The target is the ribosome-associated translation inhibitor RaiA from a Schekmanbacteria bacterium, or possibly one domain of it. The binder is a nanobody, numbered sequentially along its chain.

Target sequence: MQVKIQGRQIELTEALKNHVNKKLEKLKKYTDNILNASVVLSVQKYRQFAEITVHVDDQIMIGKSETNDMYVSIDQCVEKIETQLKKRKARYHSSKKKETSEKKSSESIVEKS

Starting nanobody: QVQLQESGGGLVQAGGSLRLSCTTSGLTATIESLSWFRQAPGEEREFVGAIVWSDGDTDYADSVKGRFTISRDNAKNTFYLQMNSLKTEDTAVYYCAALASPPDSGGILRNYWGQGTQVTVSS

The site on RaiA is mostly loops: Q9, I10 and E11 in one, K45 and Y46 in another, and N68 and D69 in a third. The strand residues V43 and Q48 and the helical Y71 complete it. The nanobody starts with CDR1 and CDR2 against K45 and Y46, CDR3 against Q9 to E11, V43 and Q48, and its framework against N68 and D69.

Every structure and every effect on binding described here comes from computation, not experiment. Each round makes substitutions in the parent sequence, the best design so far, and is compared with it.

## Round 1: Positions 33 and 35

The CDR1 pair S33→Y/S35→D is predicted to be harmful. In the parent, S33 hydrogen bonds to the backbone of target K45 and rests against Y46, while S35 only grazes Y46. The variant has no reliable modelled pose, so its contacts are unknown. A bulky ring or a new charge could each disturb this area.

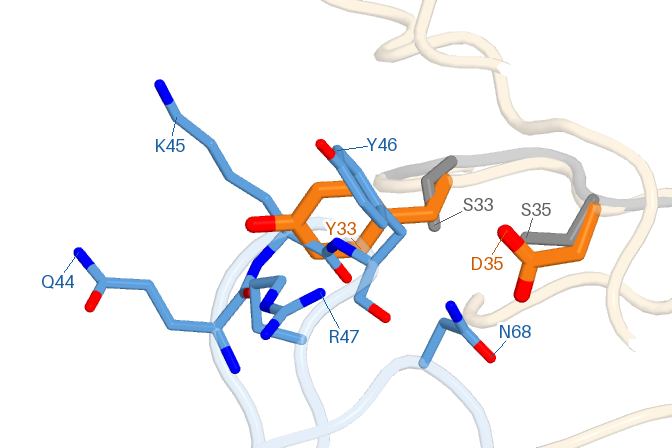
S33→Y/S35→D laid onto the parent's pose near target K45 and Y46, with old side chains in gray, new ones in orange and target residues in blue. Throughout, dashed lines are the polar contacts of just the one model drawn; the text goes by what most predictions agree on, which may be fewer bonds.

## Round 2: Position 110

R110→F, in CDR3, leaves predicted affinity about the same. Arginine lies against target E11 and forms a salt bridge with it, whereas phenylalanine keeps only the packing. The charge pair therefore seems dispensable, as exposed salt bridges often are. The parent stays.

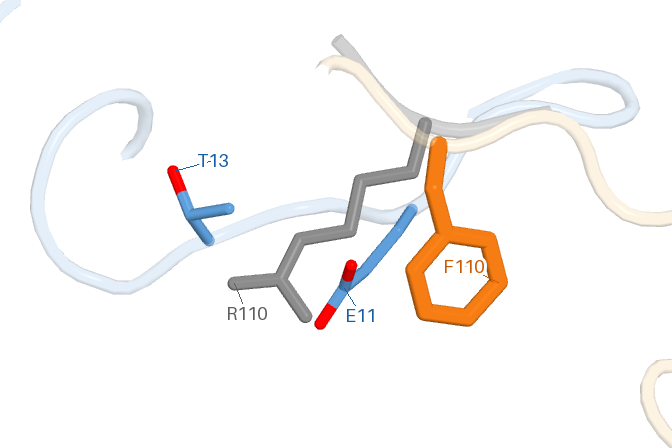
R110→F beside target E11 and T13.

## Round 3: Positions 33 and 59

S33→G/D59→G underperforms in silico. Glycine removes both the serine hydroxyl beside the target's K45 backbone and the CDR2 aspartate that hydrogen bonds to and packs against Y46. The complex can no longer be modelled with confidence. Lost polar contacts are a plausible cause, though neither position is tested alone.

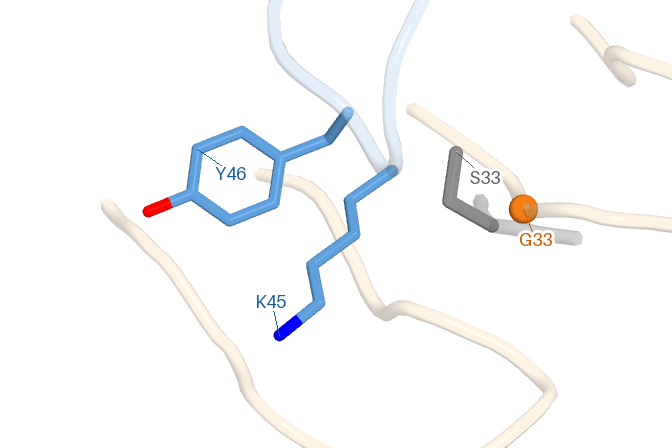
S33→G with target K45 and Y46.

## Round 4: Position 35

S35→T is predicted to be harmless. Like serine, threonine only brushes target Y46, so its extra methyl group seems to add little. Elsewhere, framework F37 loses its contact with target D69 at no evident cost. With nothing gained, the parent keeps serine.

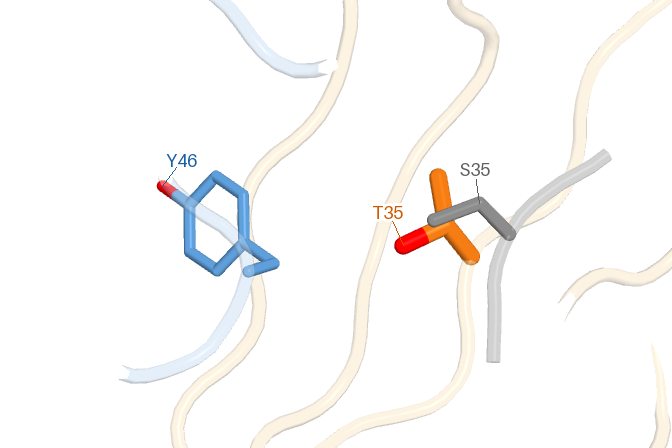
S35→T near target Y46.

## Round 5: Positions 52 and 109

V52→Y/L109→Y brings a predicted loss. The parent's V52, in CDR2, sits against target K45 and Y46. Its L109, in CDR3, touches V43 and makes backbone-to-backbone hydrogen bonds with Q9 and E11. The variant's placement is uncertain, and tyrosine may simply be too large at one position or both.

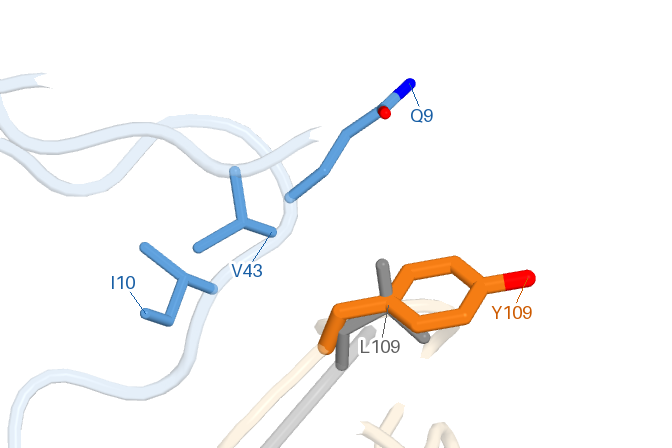
L109→Y laid onto the parent's pose, with target Q9, I10 and V43.

## Round 6: Position 99

Predicted affinity decreases with L99→A. This CDR3 leucine meets target V43, a hydrophobic contact in a largely polar site. Alanine has much less reach, and the model finds no dependable arrangement for the complex. Leucine probably fills space that supports the interface or the loop itself.

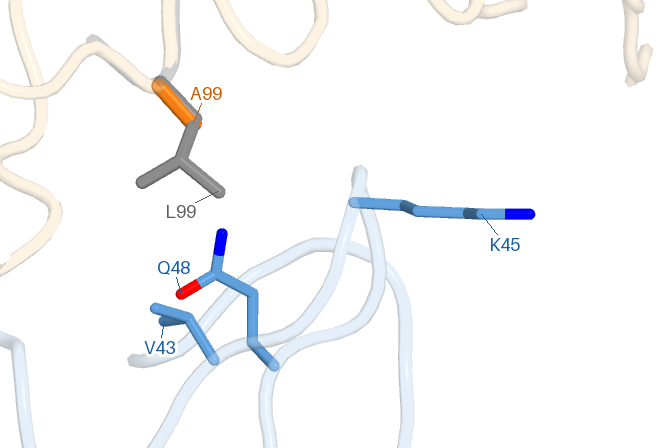
L99→A laid onto the parent's pose, with target V43, K45 and Q48.

## Round 7: Position 32

E32→N, in CDR1, is predicted to be damaging. Glutamate lies along target K45 and hydrogen bonds to its backbone. Asparagine is shorter and uncharged, and either difference could matter beside a lysine. With no trustworthy pose for the variant, the two cannot be told apart.

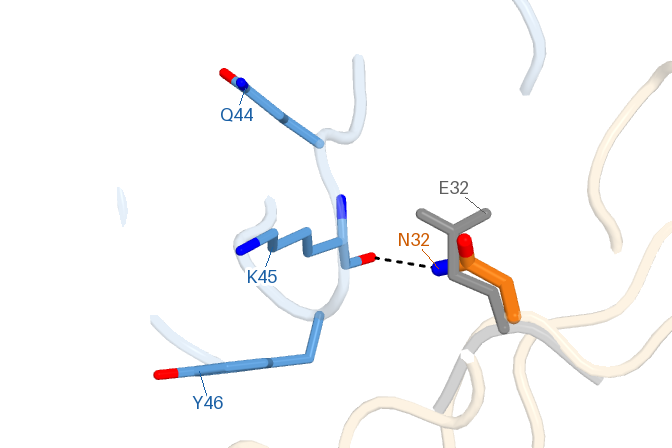
E32→N beside target Q44, K45 and Y46.

## Round 8: Positions 33 and 99

The combination S33→F/L99→V gives a predicted loss. Phenylalanine cannot supply serine's hydrogen bond to the target's K45 backbone, and valine shortens the side chain that reached V43. The binding geometry is unresolved. The result fits the earlier losses involving these positions, but either substitution could be responsible.

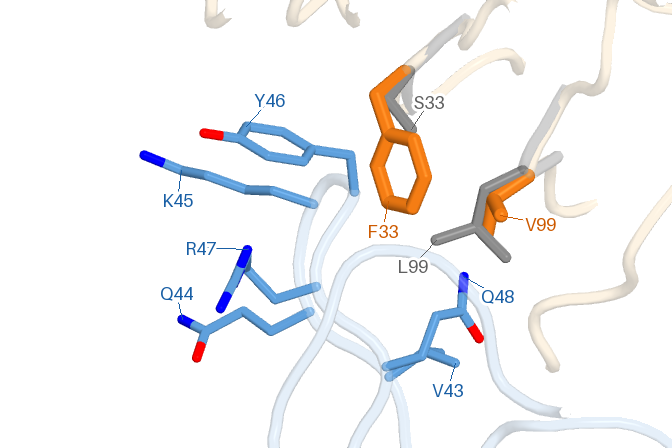
S33→F/L99→V laid onto the parent's pose, with target residues V43 through Q48.

## Round 9: Positions 33 and 107

S33→T/G107→T is predicted to be harmful. Threonine retains a hydroxyl at 33 but adds a branch beside target K45 and Y46. In CDR3, G107 makes only glancing contact with Q9, although glycine can permit backbone shapes that threonine resists. No convincing pose emerges to distinguish crowding from a change in loop shape.

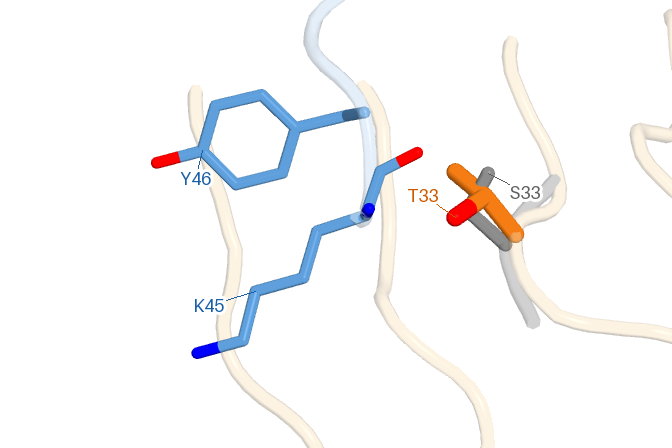
S33→T next to target K45 and Y46.

## Round 10: Positions 33 and 59

In silico, S33→I/D59→N underperforms the parent. Isoleucine removes the hydroxyl facing the target's K45 backbone, while asparagine neutralizes the residue that hydrogen bonds to Y46. The variant cannot be placed reliably. Every replacement of S33 so far has lost, but always alongside another substitution, so the case for serine is circumstantial.

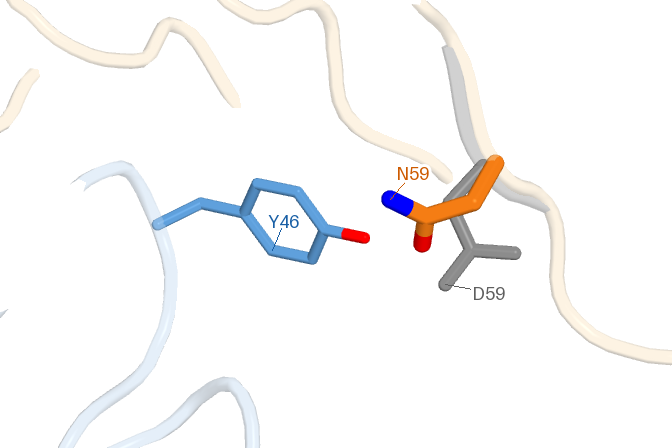
D59→N laid onto the parent's pose beside target Y46.

## Round 11: Position 110

R110→N is predicted to be tolerated, with no real change. Asparagine still packs against target E11 and trades the salt bridge for a hydrogen bond. Arginine, phenylalanine and asparagine all fare similarly, suggesting that this position accepts varied chemistry. The starting design remains the parent.

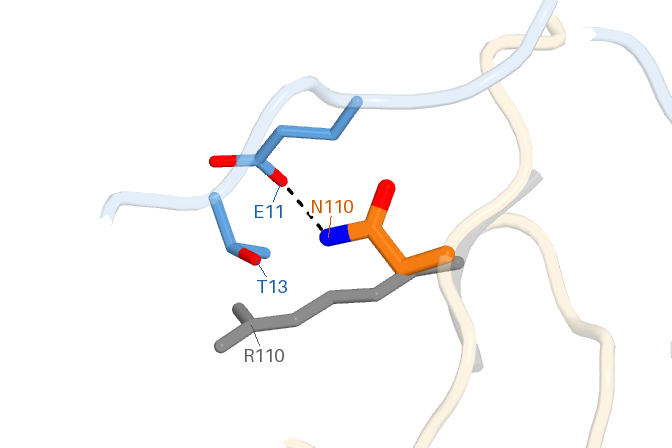
R110→N with target E11 and T13.

## Round 12: Positions 109 and 110

L109→I/R110→K is predicted to be advantageous. Isoleucine preserves the backbone hydrogen bonds to target Q9 and E11 and the contact with V43, and now also touches I10. Lysine rests against E11 without arginine's salt bridge, and the binder's N111 loses its hydrogen bond to target Q48.

Better hydrophobic packing is a reasonable explanation, and isoleucine's branched shape tends to suit an extended, hydrogen-bonded backbone. Neither substitution is isolated, however, and both enter the new parent sequence.

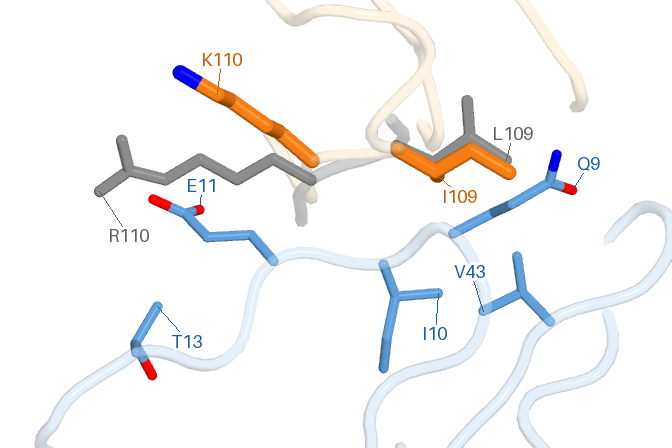
L109→I/R110→K with target Q9, I10, E11, T13 and V43.

## Round 13: Positions 57 and 111

With D57→E/N111→Q, predicted affinity increases. In CDR2, D57 has no consistent contact with the target, but glutamate, one methylene longer, forms a salt bridge with K45. In CDR3, Q111 only skims target Q48, as N111 does in the parent. The new charge pair is the likelier explanation, although the substitutions are only tested together. Both are carried forward.

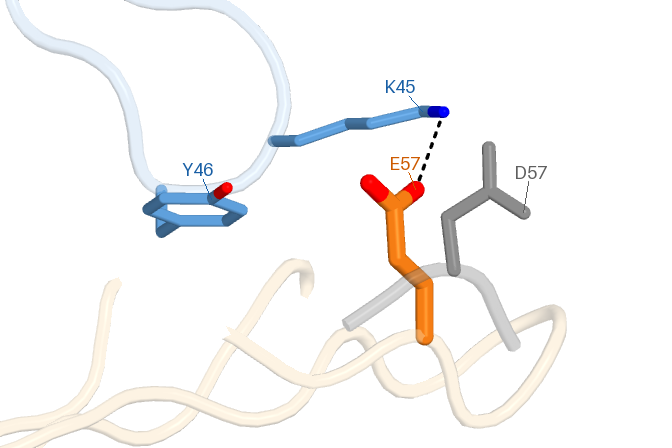
D57→E near target K45 and Y46.

## Round 14: Position 108

I108→K, in CDR3, is a predicted loss. Isoleucine lies across target Q9, I10 and E11. Lysine keeps contact with Q9 and I10 but loses E11, forming no salt bridge despite the opposite charge. A compact hydrophobic side chain appears to cover this stretch better than a flexible, charged one.

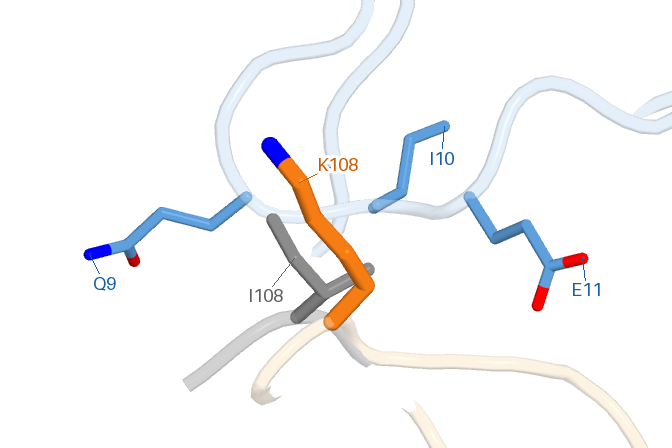
I108→K against target Q9, I10 and E11.

## Round 15: Position 108

Predicted affinity decreases sharply with I108→N. Asparagine, like lysine, touches target Q9 and I10 and misses E11, so the contacts alone do not explain the larger drop. Lysine's hydrocarbon stem may partly stand in for isoleucine, which a short polar amide cannot do. The parent keeps I108.

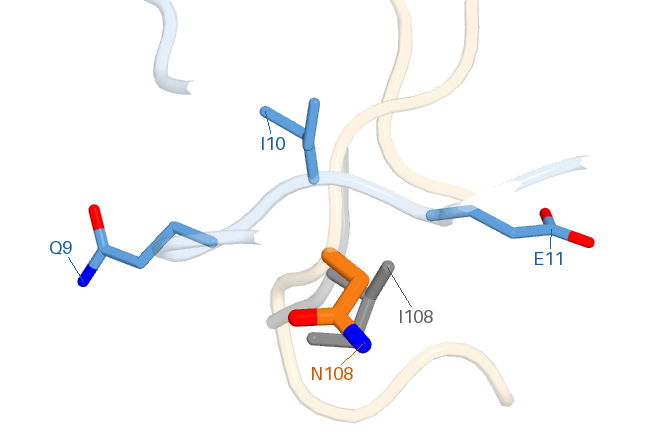
I108→N against target Q9, I10 and E11.

## Round 16: Positions 52 and 59

V52→L/D59→T is predicted to be strongly damaging. Leucine adds bulk where valine meets target K45 and Y46, and threonine removes the carboxylate that hydrogen bonds to Y46. The model does not settle on a credible complex. Crowding at 52, loss of the acid at 59, or both could account for it.

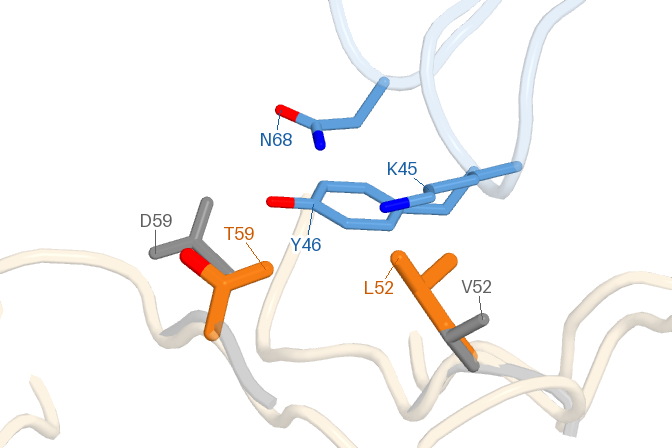
V52→L/D59→T laid onto the parent's pose, with target K45, Y46 and N68.

## Round 17: Position 99

L99→Y produces a large predicted loss. In the current parent, L99 leans on target Y46. Tyrosine instead packs against V43 and Q48 and hydrogen bonds to Q48, while the binder's S33 gains contact with target K45.

These added contacts do not explain the loss. Giving up Y46 or burying a large polar ring may cost more than they return. Since alanine also loses here, the position seems to favor a medium-sized aliphatic side chain.

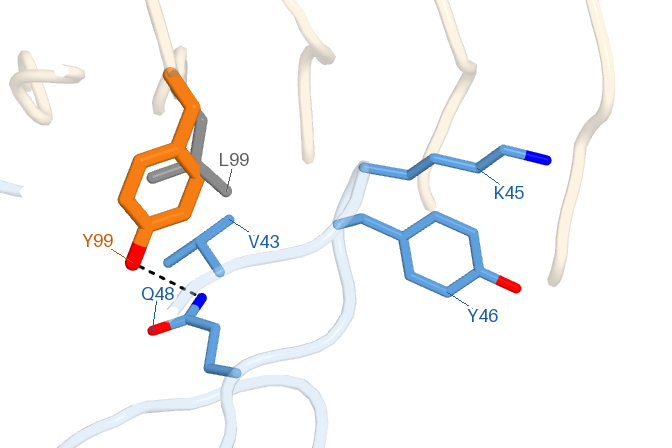
L99→Y among target V43, K45, Y46 and Q48.

## Round 18: Position 52

V52→G is predicted to be helpful and is carried forward. Valine presses against target K45 and Y46, whereas glycine hardly reaches either, so extra packing at this position cannot be the reason. Removing the side chain may relieve crowding or let CDR2 settle around K45. That would fit the losses with tyrosine and leucine here, though both came with other substitutions.

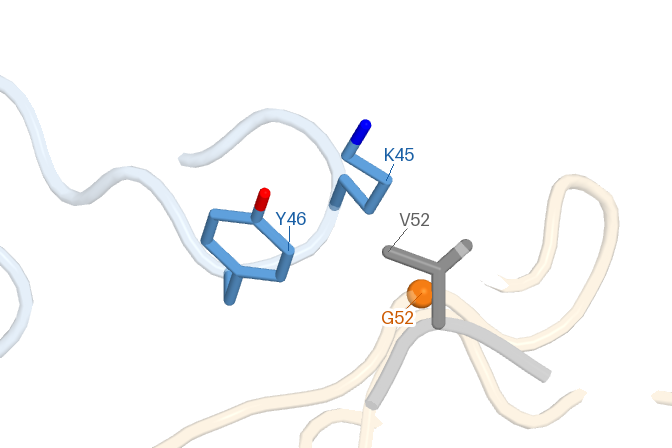
V52→G beside target K45 and Y46.

## What the target wants

The best design comes from round 18 and carries V52→G/D57→E/L109→I/R110→K/N111→Q. It far outperforms the starting nanobody in silico, and its interface is predicted with confidence.

Final nanobody: QVQLQESGGGLVQAGGSLRLSCTTSGLTATIESLSWFRQAPGEEREFVGAIGWSDGETDYADSVKGRFTISRDNAKNTFYLQMNSLKTEDTAVYYCAALASPPDSGGIIKQYWGQGTQVTVSS

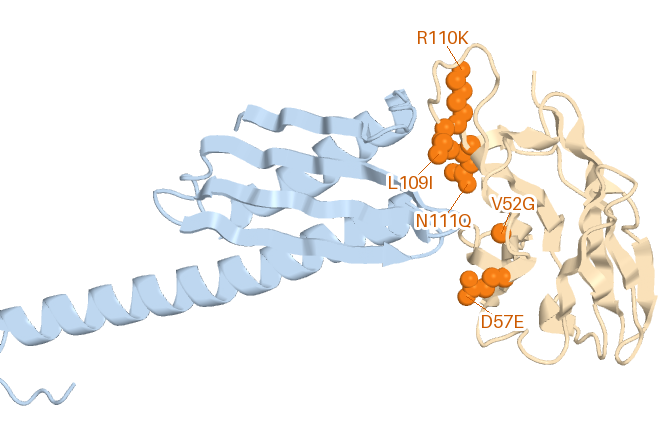
The final complex, with the target in pale blue, the binder in pale orange and side chains that differ from the start as orange spheres.

Around target K45 and Y46, the predictions favor small residues and acids with enough reach. In the final model, the binder's D55 and E57 form salt bridges with K45, S33 hydrogen bonds to its backbone, and A50 and D59 pack against Y46. Glycine is preferred at 52. S33 and D59 look worth keeping, although they were changed only in pairs. So does E32, where asparagine lost, even though it is not among the final model's main contacts.

Along target Q9 to E11 and V43, the predictions favor backbone pairing supported by aliphatic side chains. The binder's I108 covers Q9 to E11, I109 supplies the backbone hydrogen bonds and touches V43, and L99 meets V43 and Q48. Position 110 is permissive and appears not to need a salt bridge. Framework F37 and F47 rest on target D69 and N68, but were never varied.

The predictions argue against charged or polar replacements at 108, a much smaller or larger residue at 99, and probably added bulk at 33 and 52. On this target, a side chain's fit appears to matter more than how many contacts it makes.